# Editing a nanobody against CMRF35-like molecule 2

Target, CMRF35-like molecule 2 from Carassius (possibly a single domain): MPPVIGREGDSVQIQCPYDEKHSTGMCLRSGTCLSKEVKYLCKGKCFTEDAQIIIQSDKGNVKNPKISVKDDTELSLFTVTMTELRAEDAGKYWCAVKDVFNLHIELMIIRKDDSSF

Starting nanobody, numbered sequentially along the chain: QVQLQESGGGLVQAGGSLRLSCTVSGRVSSNSALGWFRQAAGKGREFVAAMLVAEGDTYHTDSVKGRFTISKDSAKNTMYLQMNSLKPEDTAVYYCAHMKAYTLSGNTDGNYNWGQGTQVTVSS

Every structure and outcome here is a computed prediction, not a measurement.

## Ala101 to Leu

Q: What is the expected effect on binding of Ala101 to Leu, in CDR3?

A: It is likely far weaker than the starting design, which remains our template, the design to beat. Alanine only grazes target Ile5 and Ile110. Leucine yields no reliable pose, so crowding is just a guess.

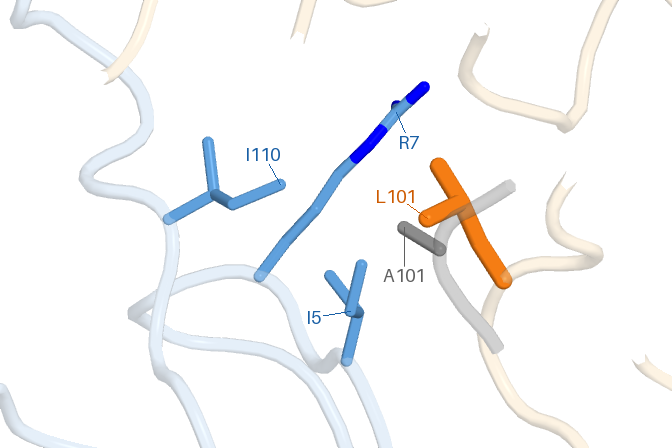
Ala101 to Leu near target Ile5, Arg7 and Ile110, with the old side chain gray, the new one orange and target residues blue. Dashes in these pictures mark polar contacts in a single prediction; the text goes by what most predictions agree on, which may be fewer bonds.

## Ala54 to Gly, Tyr102 to Ser, Leu104 to Phe

Q: Do Ala54 to Gly in CDR2, plus Tyr102 to Ser and Leu104 to Phe in CDR3, change predicted binding at all?

A: Yes, they strengthen it, and all three enter the template. Ser102 gives up tyrosine's contacts with target Ser11, Val12 and Gln13 but keeps the backbone hydrogen bond to target Ile5. Position 104 leaves target Ser11, and position 54 makes no lasting contact either way. Meanwhile, binder Ala101 settles against target Ile5 and binder Asn107 reaches target Gln15. The loop may sit better, but no single edit can take credit.

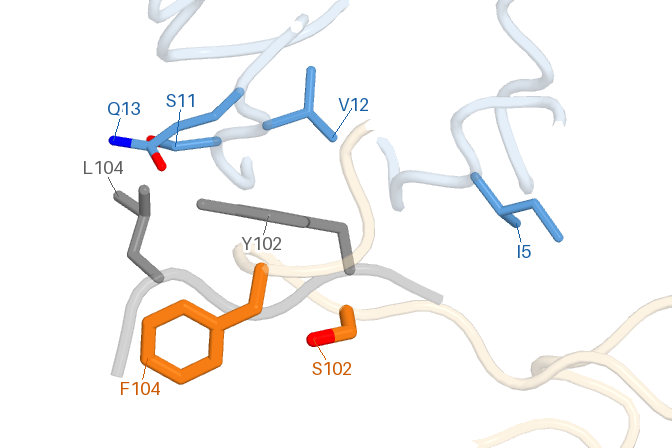
Tyr102 to Ser and Leu104 to Phe, with target Ile5, Ser11, Val12 and Gln13.

## Ser32 to Thr

Q: Does Ser32 to Thr, in CDR1, improve predicted binding?

A: No, it weakens it, and the template stands. Both residues merely brush target Ile110, so the contacts offer no explanation.

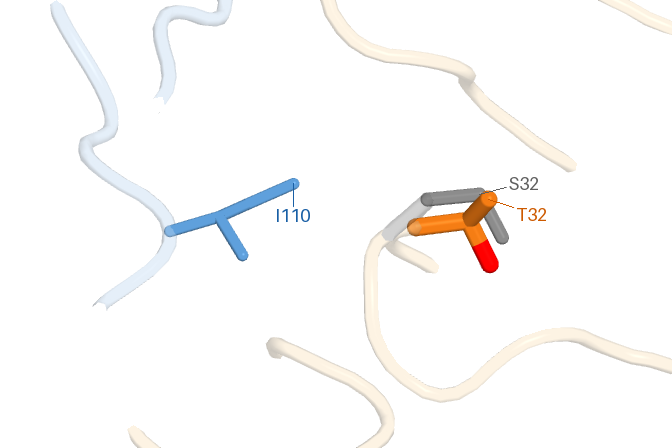
Ser32 to Thr beside target Ile110.

## Ser32 to Leu

Q: How is Ser32 to Leu expected to compare with the template?

A: It likely binds better, and is carried forward. Leucine itself holds no steady contact, but its neighbors gain some: binder Asn31 meets target Ile110, and binder Ala33 meets target Ile5. Although a few contacts elsewhere disappear, this suggests an indirect benefit through the shape of CDR1.

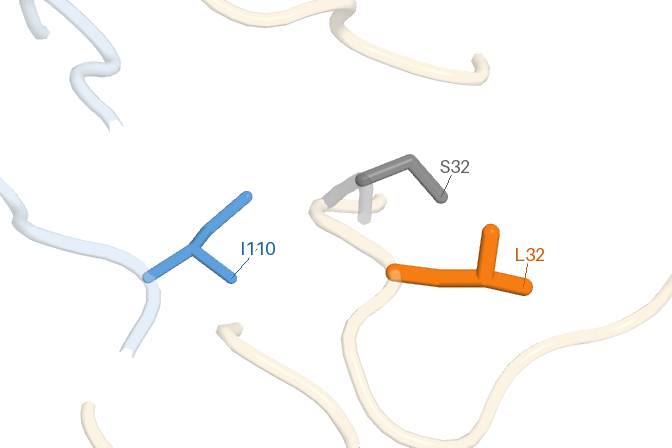
Ser32 to Leu, with target Ile110.

## Leu52 to Glu, Ala101 to Leu, Ser105 to Thr

Q: Do Leu52 to Glu, Ala101 to Leu and Ser105 to Thr do anything to modelled binding?

A: Yes, they weaken it greatly, so the template stays. In a different pose, Glu52 trades packing on target Met108 for a salt bridge with target Arg7. Leu101 keeps target Arg7 but loses Ile5 and Gly6, while Thr105 meets target Gln15. A charge plausibly suits the greasy Met108 patch poorly.

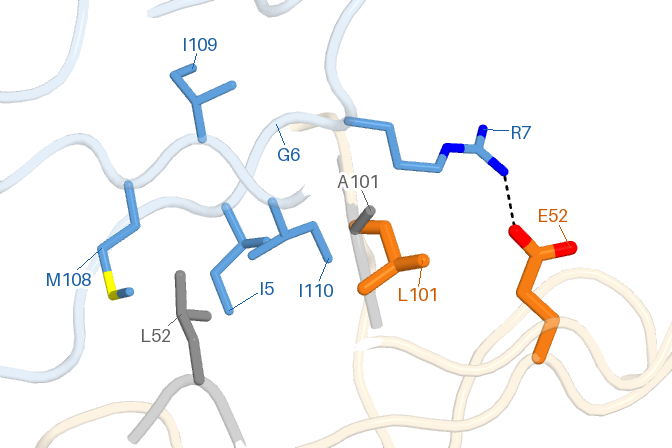
Ala101 to Leu and Leu52 to Glu, with target Ile5, Gly6, Arg7, Met108 and Ile110.

## Leu52 to Ile, Lys100 to Pro, Ala101 to Leu

Q: Do Leu52 to Ile, Lys100 to Pro and Ala101 to Leu raise predicted affinity?

A: No, it stays about the same, and none is adopted. Ile52 adds target Ile110 to its Met108 contact, and Pro100 skims target Ile5 as lysine does. Leu101 preserves alanine's packing on target Ile5, Gly6 and Arg7, so leucine can fit here in some surroundings.

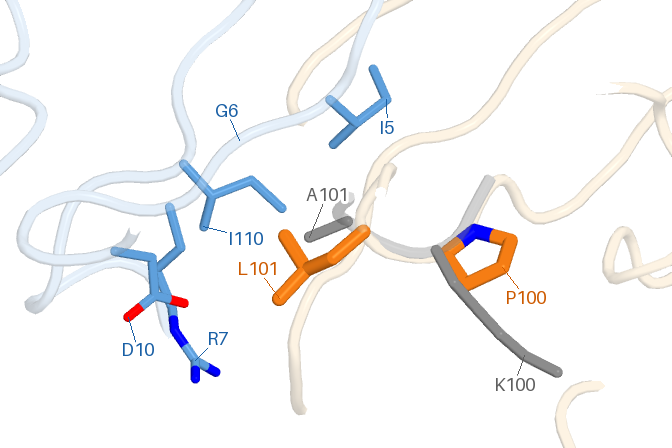
Ala101 to Leu and Lys100 to Pro, with target Ile5, Gly6 and Arg7.

## Ala50 to Phe, Gly106 to His, Asn107 to Gly

Q: What binding do we expect from Ala50 to Phe, Gly106 to His and Asn107 to Gly?

A: Likely far weaker than the template's, so we drop them. Phe50, in CDR2, extends from target Pro3 to Ile5. His106 gains target Met1, Gln15 and Ile105, while Gly107 loses a faint touch on target Val4. But the pose shifts, and binder Asn31, Ala33 and Phe37 each lose packing. The added bulk may displace a better fit.

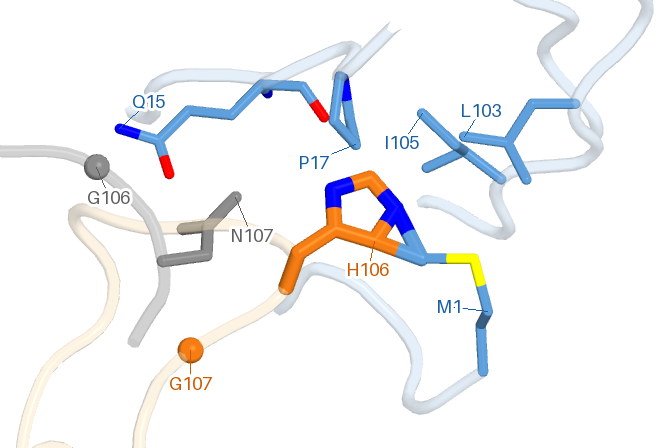
Gly106 to His and Asn107 to Gly near target Met1, Gln15 and Ile105, with the old binder laid onto the new pose.

## Phe104 to Ile, Ser105 to Thr, Gly106 to Tyr

Q: Do the CDR3 edits Phe104 to Ile, Ser105 to Thr and Gly106 to Tyr affect predicted binding?

A: Yes, they weaken it, and are discarded. Tyr106 rests on target Gln15 and Thr105 comes close, but position 104 loses the backbone hydrogen bond it makes to target Gln13 in the current template. Binder Tyr59 also loses its hydrogen bond to target His104. Replacing a flexible glycine may disturb the loop, though nothing isolates that edit.

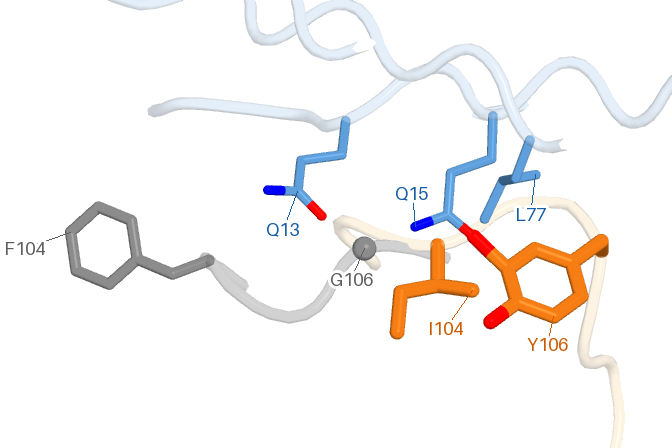
Gly106 to Tyr and Phe104 to Ile near target Gln13 and Gln15, with the old binder laid onto the new pose.

## Thr103 to Ile

Q: Does Thr103 to Ile, in CDR3, make the modelled binding tighter?

A: No, looser, so threonine stays. Threonine grazes target Gln13, and isoleucine adds only faint contact with target Ser11 and Val12. Binder Phe104 gains packing on target Gln13, but binder Tyr59 loses its hydrogen bond to target His104. This largely polar edge may offer little to a greasier residue.

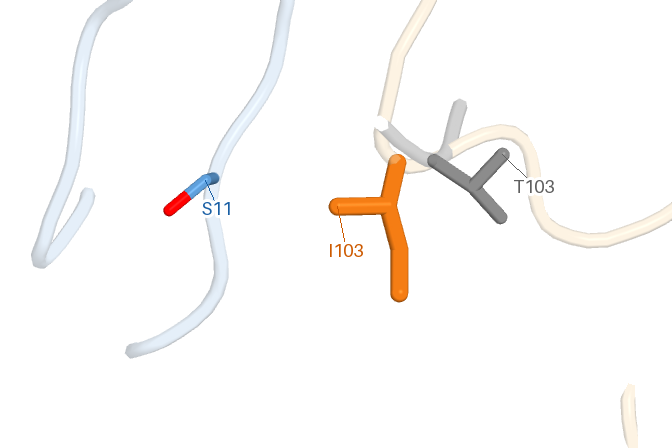
Thr103 to Ile beside target Ser11.

## Leu52 to Ile

Q: What is the expected outcome of Leu52 to Ile alone?

A: Binding is likely comparable, and the template is unchanged. Isoleucine spreads from target Met108 to Ile109 and Ile110, while binder Glu55 swaps a hydrogen bond to the backbone of target Arg111 for a salt bridge with that residue. Either hydrophobic isomer seems to suit this patch.

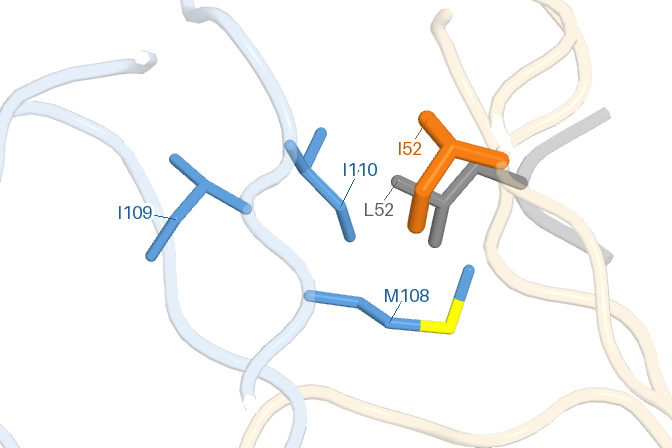
Leu52 to Ile, with target Met108, Ile109 and Ile110.

## Asn31 to Pro, Tyr59 to Phe, Asn107 to Ile

Q: Do Asn31 to Pro, Tyr59 to Phe and Asn107 to Ile make any difference to predicted binding?

A: Yes, they weaken it, and we keep the template. The pose shifts, with Pro31 leaving target Ile110 for a backbone hydrogen bond to target Arg7. Ile107 finds no stable partner. Phe59, in CDR2, retains target Pro3, Glu106 and Met108 but loses His104, to which it has no hydroxyl to offer. That loss may contribute.

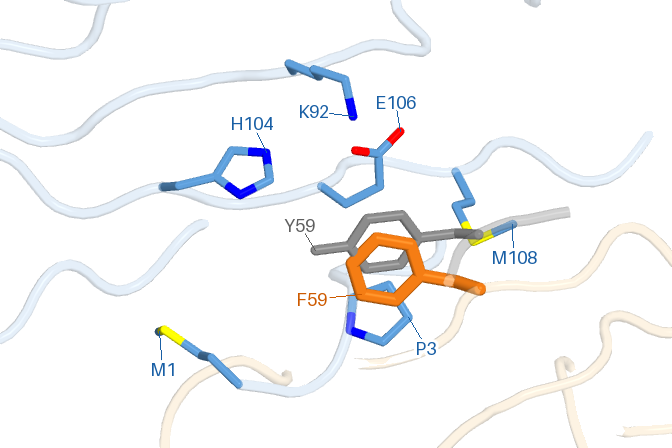
Tyr59 to Phe, with target Pro3, His104, Glu106 and Met108.

## Tyr59 to Leu, Ser102 to Leu, Ser105 to Gly

Q: Do Tyr59 to Leu, Ser102 to Leu and Ser105 to Gly help predicted binding?

A: No, it is much worse, and all are dropped. Leu59 loses target His104, and Gly105 only skims target Gln15. Leu102 loses the backbone hydrogen bond to target Ile5 that both tyrosine and serine make, so size alone seems not to be the issue. Binder Lys65 also approaches target Lys92, a potentially repulsive pairing.

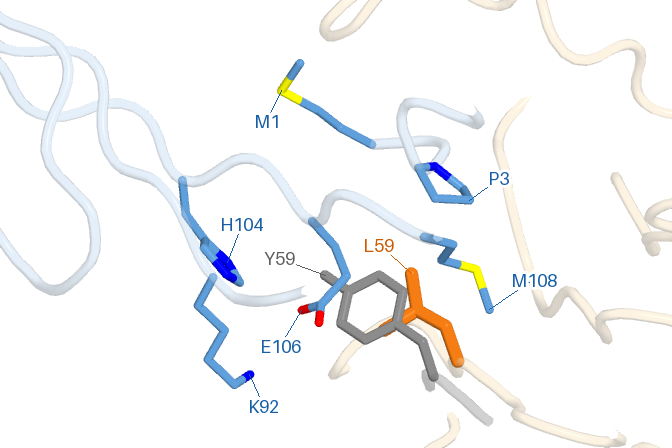
Tyr59 to Leu, with target Pro3, Lys92, His104, Glu106 and Met108.

## Leu52 to Ile, Phe104 to Gln, Asn107 to Trp

Q: How should Leu52 to Ile, Phe104 to Gln and Asn107 to Trp compare with the template?

A: Binding is likely improved, and this candidate becomes the template. Ile52 covers target Met108 and Ile110. Gln104 gives up the backbone hydrogen bond to target Gln13, while Trp107 packs on target Pro2, a natural partner for an aromatic ring. Binder Asn31 gains target Asp114, and binder Glu55 forms a salt bridge with target Arg111. Since Ile52 alone is neutral, the gain probably needs one or both CDR3 edits.

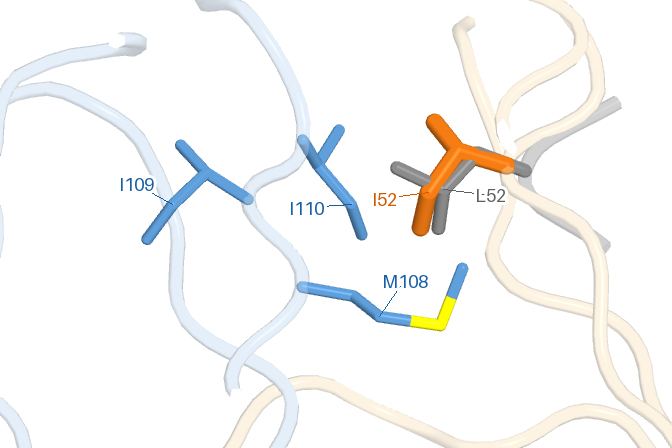
Leu52 to Ile against target Met108, Ile109 and Ile110.

## Leu32 to Val, Leu34 to Tyr, Tyr112 to Phe

Q: Do Leu32 to Val and Leu34 to Tyr in CDR1, plus Tyr112 to Phe in CDR3, alter modelled binding?

A: Yes, they weaken it, so the template holds. Val32 still brushes target Ile110, and Tyr34 still meets target Phe117. Phe112 loses light contact with target Pro2 and Pro3, and binder Ile52 slips off target Ile110. Valine, like threonine, branches next to the backbone, which may suit position 32 poorly.

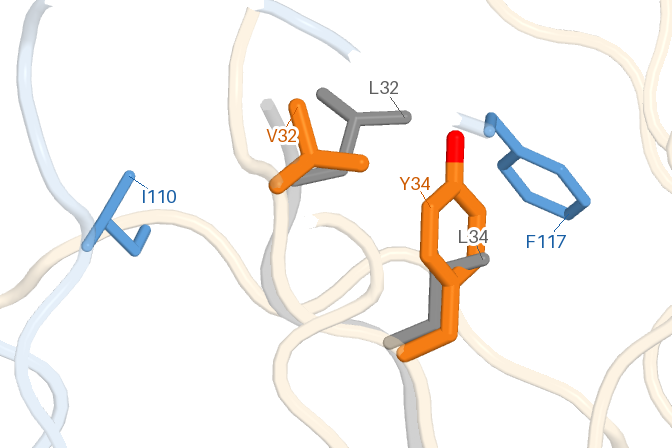
Leu34 to Tyr and Leu32 to Val, with target Ile110 and Phe117.

## Asn31 to Asp, Tyr59 to Thr, Ser105 to Arg

Q: Do Asn31 to Asp, Tyr59 to Thr and Ser105 to Arg strengthen predicted binding?

A: No, it falls sharply, and none is kept. Asp31 forms a salt bridge with target Arg7 but abandons target Ile110 and the hydrogen bond to target Asp114, whose charge could repel it. Thr59 loses target His104, and Arg105 hydrogen-bonds to target Gln15. The new polar contacts apparently cannot repay the losses.

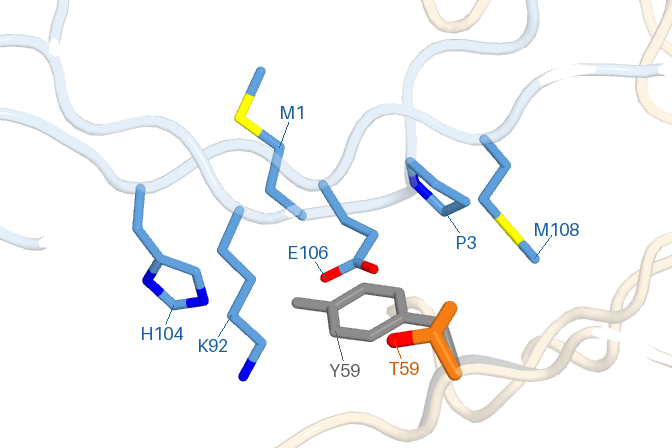
Tyr59 to Thr, with target Pro3, His104, Glu106 and Met108.

## Leu32 to Arg, Tyr59 to Leu, Ser105 to Asp

Q: What is the expected result of Leu32 to Arg, Tyr59 to Leu and Ser105 to Asp?

A: Binding is likely far weaker, and the template stays. Arg32 and Asp105 add charge while only grazing target Ile110 and Gln13, respectively. Leu59 again misses target His104. Binder Asn31 also loses packing on target Asp114, and binder Ser74 its hydrogen bond to target Phe117. The harm may be spread across several sites.

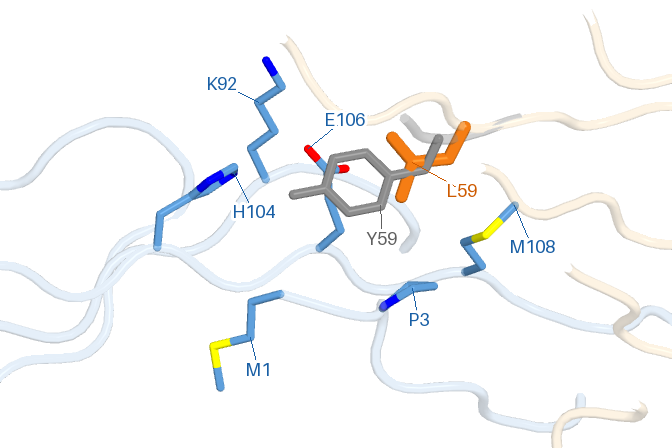
Tyr59 to Leu near target Pro3, His104, Glu106 and Met108.

## What this target wants from a binder

The best design carries Ser32 to Leu, Leu52 to Ile, Ala54 to Gly, Tyr102 to Ser, Phe104 to Gln (originally Leu) and Asn107 to Trp. It is predicted to bind far better than the start, with a confidently modelled interface.

Final sequence: QVQLQESGGGLVQAGGSLRLSCTVSGRVSSNLALGWFRQAAGKGREFVAAMIVGEGDTYHTDSVKGRFTISKDSAKNTMYLQMNSLKPEDTAVYYCAHMKASTQSGWTDGNYNWGQGTQVTVSS

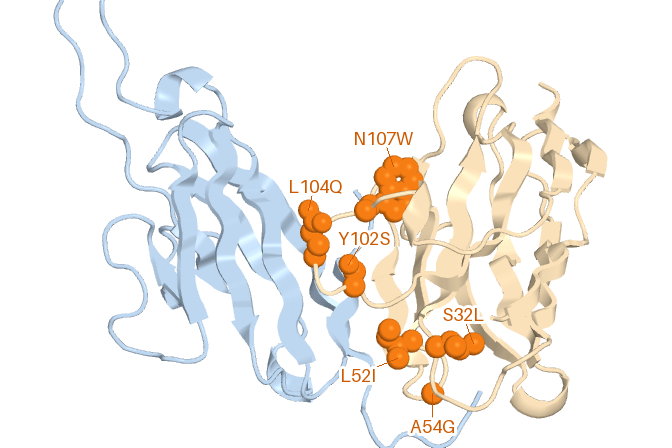
The final complex, with the target pale blue, the binder pale orange and side chains that differ from the start as orange spheres.

The predictions favor nonpolar cover for the target's first few residues: binder Phe37, Phe47 and Trp107 on Pro2, and binder Ala50 and Met99 on Pro3. Binder Ser102 pairs its backbone with target Ile5, beside a small Ala101, where leucine is at best tolerated.

On the target's Met108 and Ile110 patch, they favor Ile or Leu at binder position 52, with Tyr59 reaching across to target His104. Every candidate replacing that tyrosine fares worse, though always alongside other edits. Binder Asn31 and Glu55 supply polar partners for target Asp114 and Arg111, and Leu32 seems to help indirectly. Binder Val24, Val28, Leu34 and Val53 form a hydrophobic seat for target Phe117, a contact to treat cautiously because the target sequence ends there.

The predictions argue against Thr32 and Ile103 and, less directly, against acids at binder positions 31 and 52, bulk at 50 and 106, and Leu102. Above all, they discourage gaining a new contact at the expense of the established pose.